# Designing a minibinder for a DUF559 domain-containing protein

The target is a DUF559 domain-containing protein from Adlercreutzia.

Target sequence: METEVAIAALTSRRRGGLGLPPARLNEPFALGEKGQRIAHQKSVVGDICWWDKGAVVEYDGRESHGSREAQIRDSRRRDALLAEGIDVTTITSSQFANVCEFSTLMGEVSQKAGKVFRGWRPGQIEKHMKLRQDVRSFHRDYPSRR

Starting binder: MSRALRRLRRRFLRPLERQLERLADDDDGDDDDADDEEWRRLAAFLREYRRKRWEIEREEERRRR

Predicted starting complex, target first:
């Protein structure tokens, strides 16, 4: 899920991705004093990160809401990043499944990360759907347990 | 997510990051062959990641007995 999001967003438009600027994955951000008070920790780990541009994308997996403690940590972490001036974009599985919502969200992220996203060119949405199918097909030999 | 799956995810995200940097938009590659070496490397990487994930999930299922 999060790897699929990263591939779809970061792969070049030629390959069917959205062509967002290169990102760091699972990279820590050192919190300032304000952020540390909110998060109760010295750093937070982002999913898809452009820390030097003040942007991060967080994947909201449904399973991570299984405990109240996890929900509280997720909320504190998001609030700490916002207090540090980081623009946090959260993407859910339903938003990722909706190509129009996904491209809209990632277009906004791309602008924050320093690259204008001009939307779909003719033929690019077909390449994008092919990319999604190719990434998903890597499961055929090793099916998900669900 | 189990601790084992979390460790696997961390172990694989750095190599993924490097491969995606190589596959990033290079401004206007408009006539390249769709099957290039970097895409094949990514495909192989993802198959390995999913294989290891599947092995961990099966092992965790077996332990619950």
């Amino acid at each position: 899920m999060e790897t699929e999001v990263a591939i779809a967003a970061l792969t070049s438009r030629r390959r069917g991705g959205l062509g967002l600027p290169p990102a760091r994955l699972n990279e820590p951000f050192a919190l300032g004093e304000k952020g540390q008070r909110i998060a109760h920790q010295k750093s937070v780990v982002g999913d898809i990160c452009w820390w030097d541009k003040g942007a991060v994308v967080e994947y909201d997996g449904r399973e991570s809401h299984g405990s109240r403690e996890a929900q509280i940590r997720d909320s504190r972490r998001r609030d700490a990043l916002l207090a540090e001036g980081i623009d946090v974009t959260t993407i859910t599985s339903s938003q990722f499944a909706n190509v129009c919502e996904f491209s809209t969200l990632m277009g906004e992220v791309s602008q924050k990360a320093g690259k204008v996203f001009r939307g779909w060119r003719p033929g690019q949405i077909e390449k994008h759907m092919k990319l999604r199918q190719d990434v998903r097909s890597f499961h055929r030999d090793y099916p998900s347990r669900r | 997510m189990s601790r084992a799956l979390r460790r696997l995810r961390r172990r694989f995200l750095r190599p993924l990051e490097r491969q995606l940097e190589r596959l990033a938009d290079d401004d206007d590659g408009d006539d390249d062959d769709a099957d290039d070496e970097e895409w094949r490397r990514l495909a192989a990487f993802l198959r390995e990641y999913r294989r290891k994930r599947w092995e961990i999930e099966r092992e965790e299922e077996r332990r619950r007995r």

All structures and effects on binding described here are computed predictions, not experimental measurements.

## Mutant 1

How does L16K alter the way the binder recognises the target?

Result: Predicted recognition worsens against the template, the best design so far and at present the starting binder. Lysine puts a charge in place of hydrophobic Leu16 in the binder's first helix. Neither design can be placed reliably on the target, so contacts cannot explain the loss.

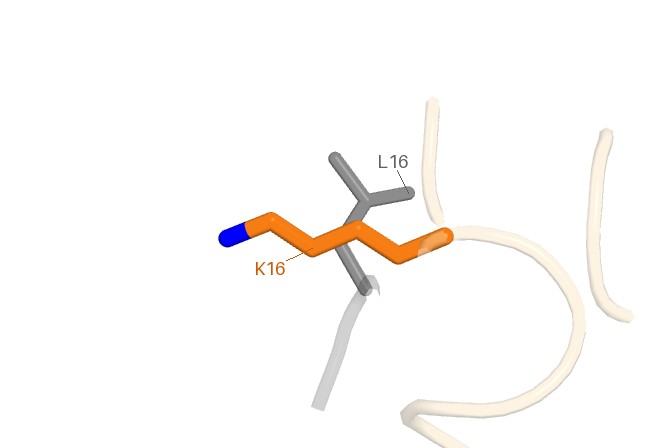
L16K, with the old binder overlaid on the new pose, the old side chain gray and the new orange; target residues, blue in close-ups, are too distant to appear. Each close-up shows one of several predicted models, with close polar atoms joined by dashes; a bond that most other predictions lack is treated as absent in the text.

## Mutant 2

Do R10P, E17T and E21L improve complementarity at the interface?

Result: No, predicted binding worsens. The first helix loses three charged side chains and gains a proline. Proline may disrupt the helix, but its effect is not isolated.

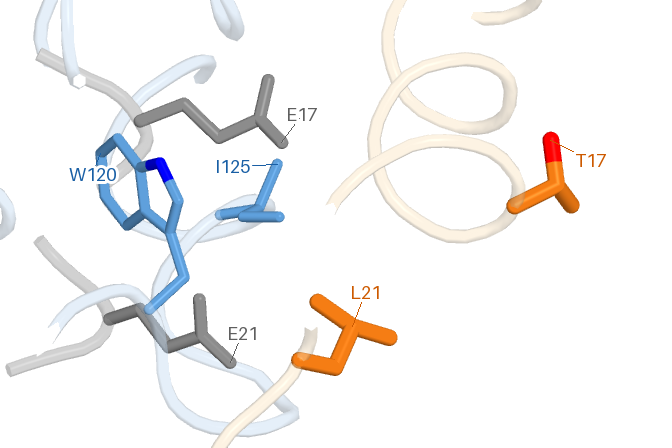
E17T and E21L near target Trp120 and Ile125, with the old binder overlaid.

## Mutant 3

Plainly, do L20V, E21Q and R50Q help or harm binding?

Result: They are predicted to harm it. Binder Leu20 shortens to valine, which suits helices less well, and glutamine removes a charge from each helix. Where the binder sits remains uncertain.

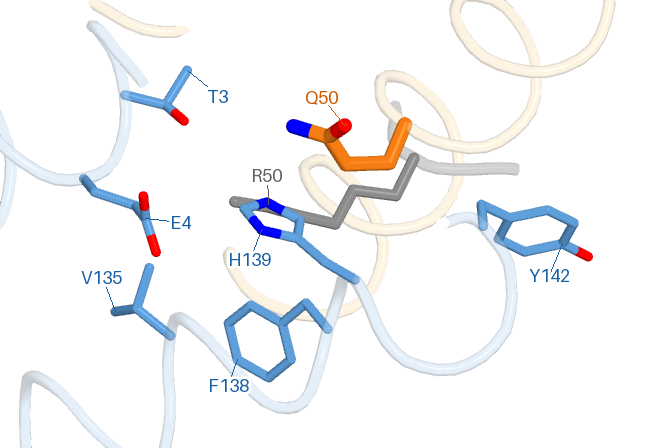
R50Q near target Phe138, His139 and Tyr142.

## Mutant 4

With E17Y, D25L and R51I, would you call the binder stronger or weaker?

Result: Weaker, by prediction. Three charged binder residues become bulky and more hydrophobic, yet no well-defined interface emerges.

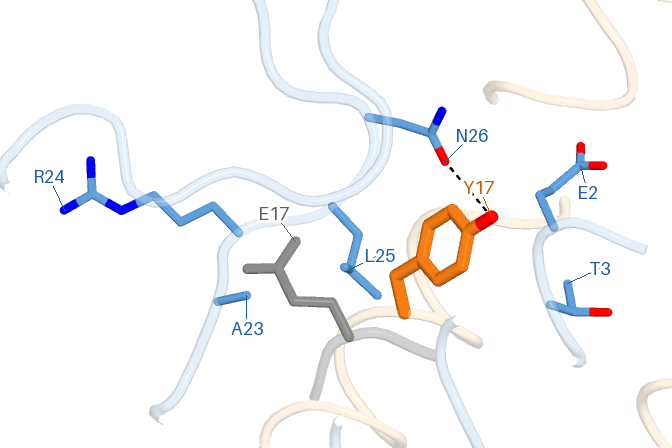
E17Y near target Ala23, Arg24 and Leu25.

## Mutant 5

Do D36V, R47V and R51F sacrifice binding strength?

Result: Yes, predicted strength is sacrificed. The binder's second helix trades charges for hydrophobic groups. Two valines might destabilise it, though there are no dependable contacts to compare.

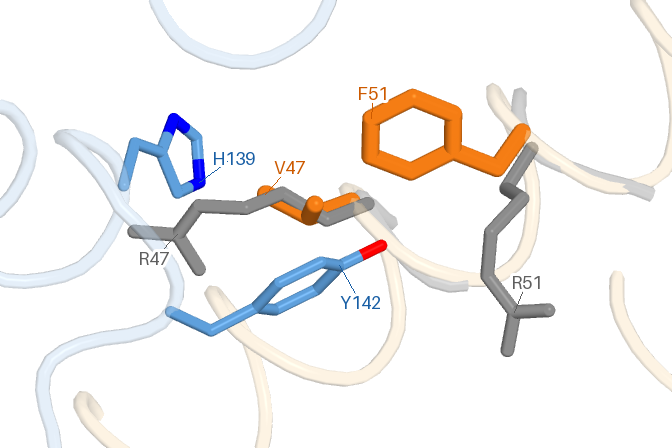
R47V and R51F near target His139 and Tyr142, with the old binder overlaid.

## Mutant 6

How do E17I, D25E, D27A and D36H alter recognition of the target?

Result: Modelled recognition worsens. The binder loses three acidic side chains and lengthens another. Its placement is unresolved, and no single change can be blamed.

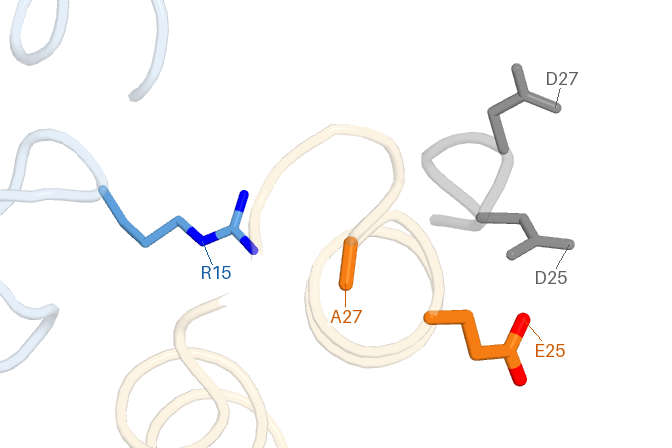
D25E and D27A near target Arg15, with the old binder overlaid.

## Mutant 7

Do L16G, L46R and R50W improve the fit to the target?

Result: No, computed binding worsens. Two binder leucines give way to flexible glycine and charged arginine, while position 50 gains a large ring system. Losing the leucines may loosen the helices, but that is inference from chemistry alone.

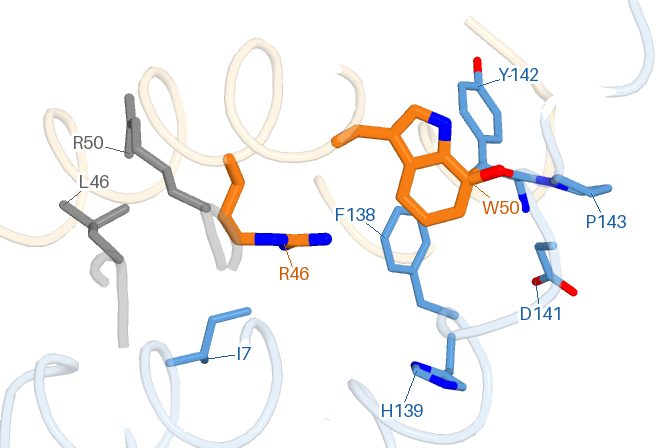
R50W and L46R near target Ile7, Phe138 and Tyr142, with the old binder overlaid.

## Mutant 8

Do L16Y, D26S, R50N and E57S help or harm binding?

Result: They harm predicted binding. Binder Leu16 becomes aromatic, and three charged residues become small and polar. The modelled complex is too uncertain to say why this costs.

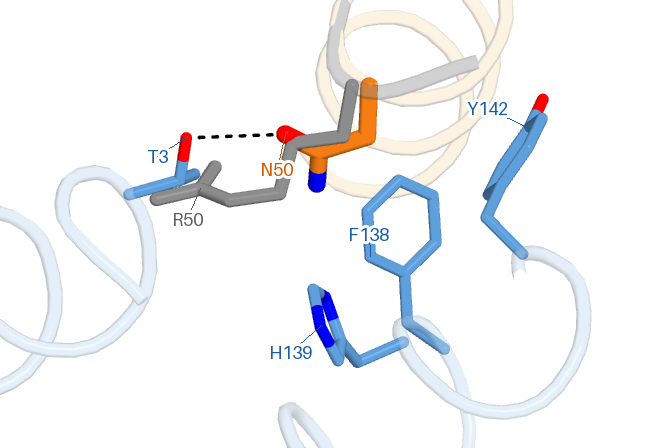
R50N near target Phe138, His139 and Tyr142, with the old binder overlaid.

## Mutant 9

Would L23F make a stronger or weaker binder?

Result: Weaker, as modelled. Position 23 in the first helix stays hydrophobic, so the ring's size or shape may be the difficulty.

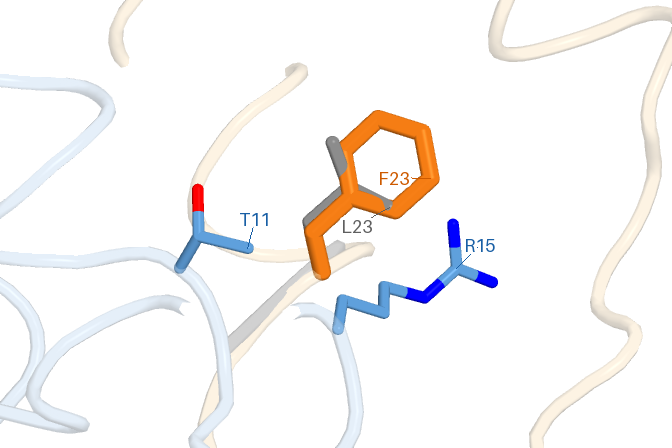
L23F near target Thr11 and Arg15.

## Mutant 10

Do D32E, A34G and D36H cost binding strength?

Result: Yes, expected strength falls. Early in the binder's second helix, one acid lengthens, another disappears and glycine adds flexibility. No trustworthy contacts show which matters.

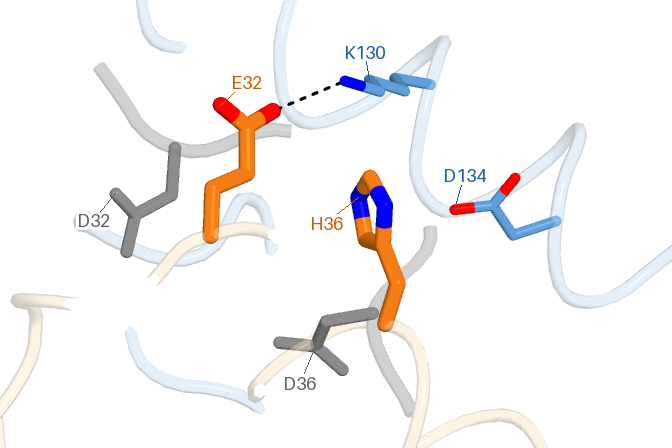
D36H and D32E near target Lys130 and Asp134, with the old binder overlaid.

## Mutant 11

How do D25W, D32Q, R51L and E57R affect recognition?

Result: Predicted recognition worsens. The binder becomes more positive and gains a hydrophobic group on each helix, still without a settled position on the target.

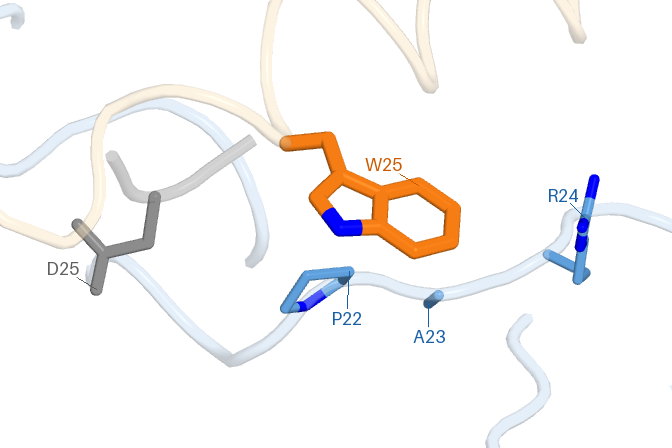
D25W near target Pro22, Ala23 and Arg24, with the old binder overlaid.

## Mutant 12

Does E17M improve complementarity with the target?

Result: No, modelled binding worsens. Methionine removes the charge of binder Glu17 while keeping a long side chain, so neutralising this first-helix position is not enough in itself.

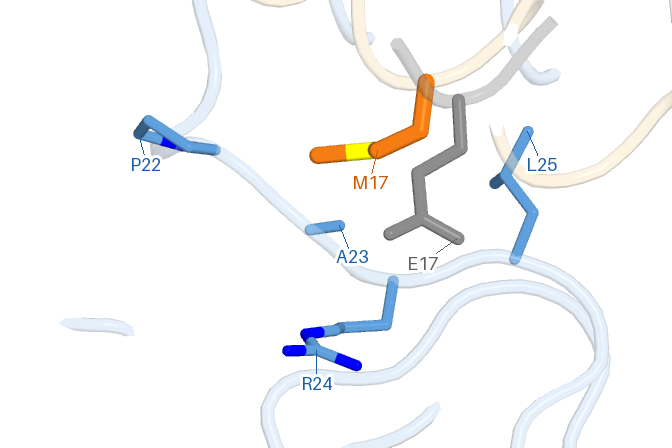
E17M near target Pro22, Ala23, Arg24 and Leu25.

## Mutant 13

Put simply, does R51L help or harm binding?

Result: Neither, really; predicted binding is about the same. Trading arginine for leucine in the second helix leaves the binding arrangement uncertain. The starting binder remains the template.

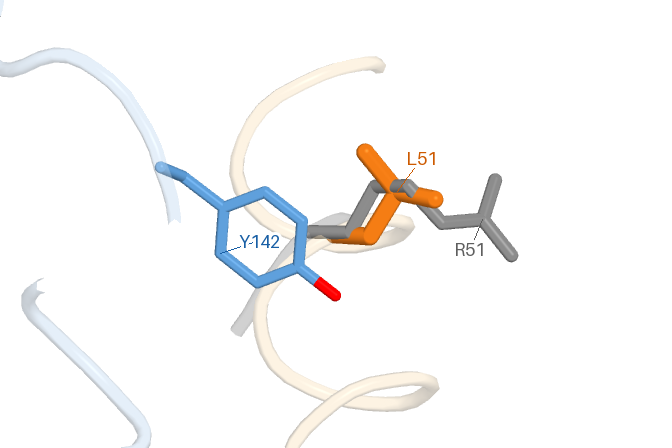
R51L near target Tyr142.

## Mutant 14

If E17A were made, would you call the binder stronger or weaker?

Result: Far stronger, by prediction, and this mutant becomes the template. With Glu17 the binder has no reliable placement; now its Ala17 rests against Arg24 and Leu25 on a target strand.

A small side chain probably lets the first helix approach closely. That fits the loss with methionine and, less directly, the losses in mutants combining threonine, tyrosine or isoleucine here with other changes.

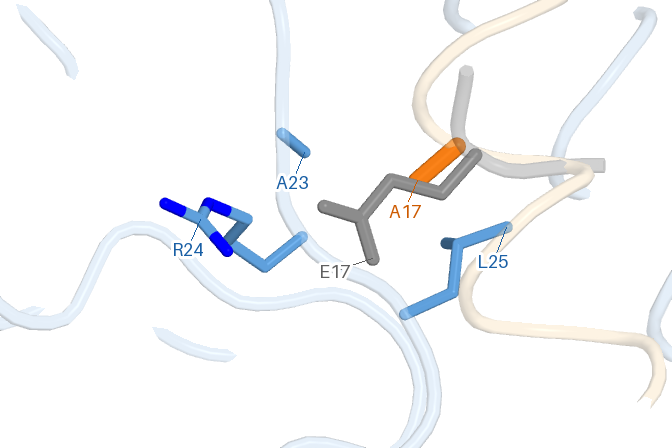
E17A near target Ala23, Arg24 and Leu25.

## Mutant 15

Do D35N, A43L, L46V and R50F sacrifice binding strength?

Result: No, predicted strength improves, and all four second-helix changes join the template.

Binder Asp35 forms salt bridges with target Arg14 and Arg15, plus a backbone hydrogen bond to Arg15; neutral Asn35 holds both through hydrogen bonds. Binder Ala43 lies against target Phe138, which Leu43 only grazes. Shortening binder Leu46 to valine gives up target Thr3 but keeps Ile7 and Phe138.

Binder Arg50 contacts target His139 and Ser144 and hydrogen-bonds to the Tyr142 backbone. Phe50 instead nestles among target Phe138, His139 and Tyr142, an aromatic patch that plausibly suits its ring.

Elsewhere, binder Phe12 and Leu13 gain contact with target Thr3 and Leu25 respectively, and binder Asp31 pairs with target Arg14. Binder Leu16, Ala17 and Leu20 lose target Thr3, Arg24 and Ala6 respectively. The credit belongs to the changes as a group.

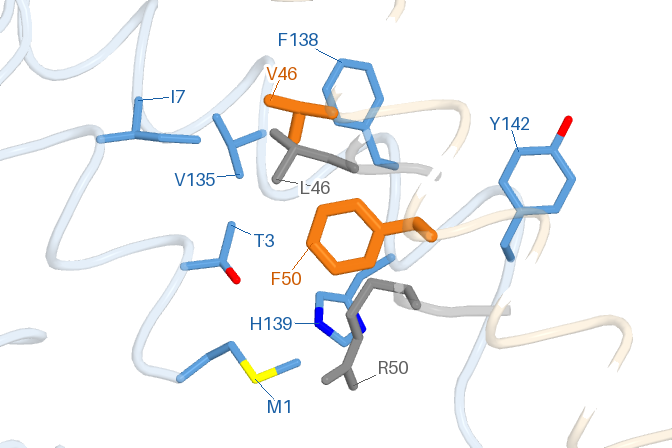
R50F and L46V near target Ile7, Phe138, His139 and Tyr142.

## Mutant 16

How do P15R, D26A and D36E alter the way the binder recognises the target?

Result: Computed recognition improves, and all three changes enter the template. Binder positions 15 and 26 make no lasting target contact before or after. Binder Asp36 forms salt bridges with target Arg14 and Arg15, whereas the longer Glu36 keeps only Arg15.

Binder Asp31 also loses its bridge to target Arg14, but binder Leu16 now meets target Ile7, and binder Leu23 meets target Ser12 and Arg15. Arginine and alanine favor helices more than proline and aspartate do, so a steadier first helix may explain the added packing, though no change is tested alone.

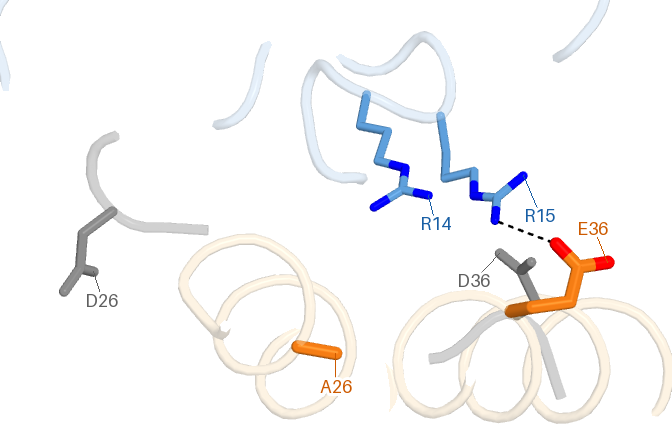
D36E and D26A with target Arg14 and Arg15.

## Mutant 17

Does R9K improve complementarity at the interface?

Result: No, predicted binding is essentially unchanged, and the template keeps Arg9. This first-helix arginine forms a salt bridge with target Glu2. Lysine preserves the bridge and adds packing against Glu2, suggesting that either positive side chain serves.

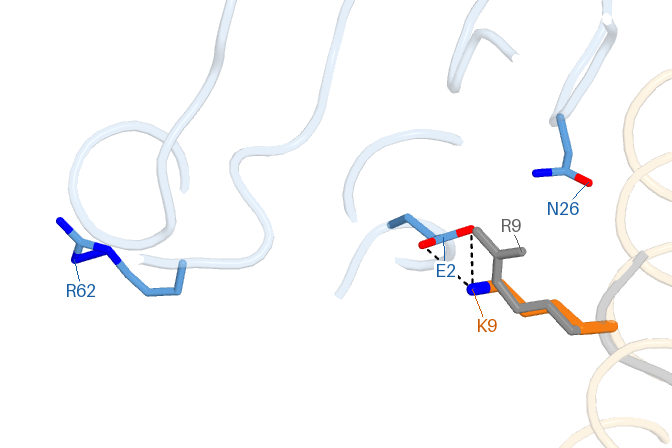
R9K near target Glu2, Asn26 and Arg62.

## What the target wants from a binder

The best design overall is mutant 16, predicted to bind far better than the start and with a confidently modelled interface. It carries P15R, E17A, D26A, D35N, D36E, A43L, L46V and R50F.

Final binder: MSRALRRLRRRFLRRLARQLERLADADDGDDDDANEEEWRRLLAFVREYFRKRWEIEREEERRRR

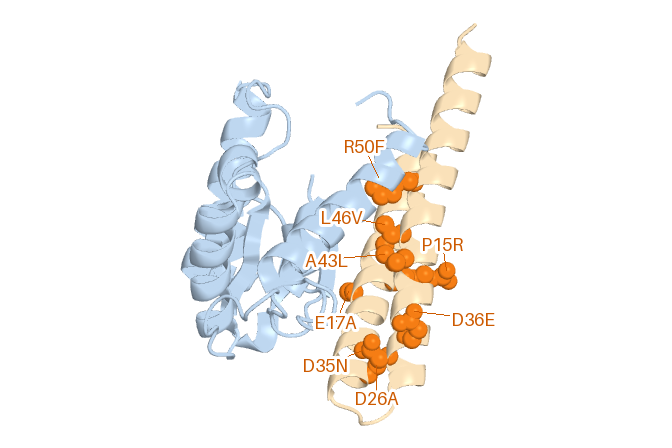
The final complex, with the target pale blue, the binder pale orange and side chains that differ from the start as orange spheres.

The predictions most clearly favor a small side chain at binder position 17, where alanine meets target Leu25. Around it, binder leucines 13, 16 and 20 cover a largely hydrophobic surface including target Leu25, Ile7 and Leu10. A positive residue at binder position 9 complements target Glu2.

At the target loop bearing Ser12, Arg14 and Arg15, the favored design offers acids and hydrogen-bonding groups: Asp27, Asp32, Asn35 and Glu36. Binder Trp39 adds a broad surface against target Thr11, Arg15 and Leu131.

The target patch of Phe138, His139 and Tyr142 appears to suit hydrophobic and aromatic partners, supplied by binder Leu43, Val46, Phe50 and Trp54. Alongside them, binder Arg47, Arg53 and Glu57 make polar links to target Asp141, His139 and Ser144 respectively. Most of these preferences are inferred from the final model, not from single changes.

On the starting binder, the predictions disfavor methionine at 17, lysine at 16 and phenylalanine at 23. They also argue against adding hydrophobic bulk indiscriminately, since the one large gain comes from making a side chain smaller.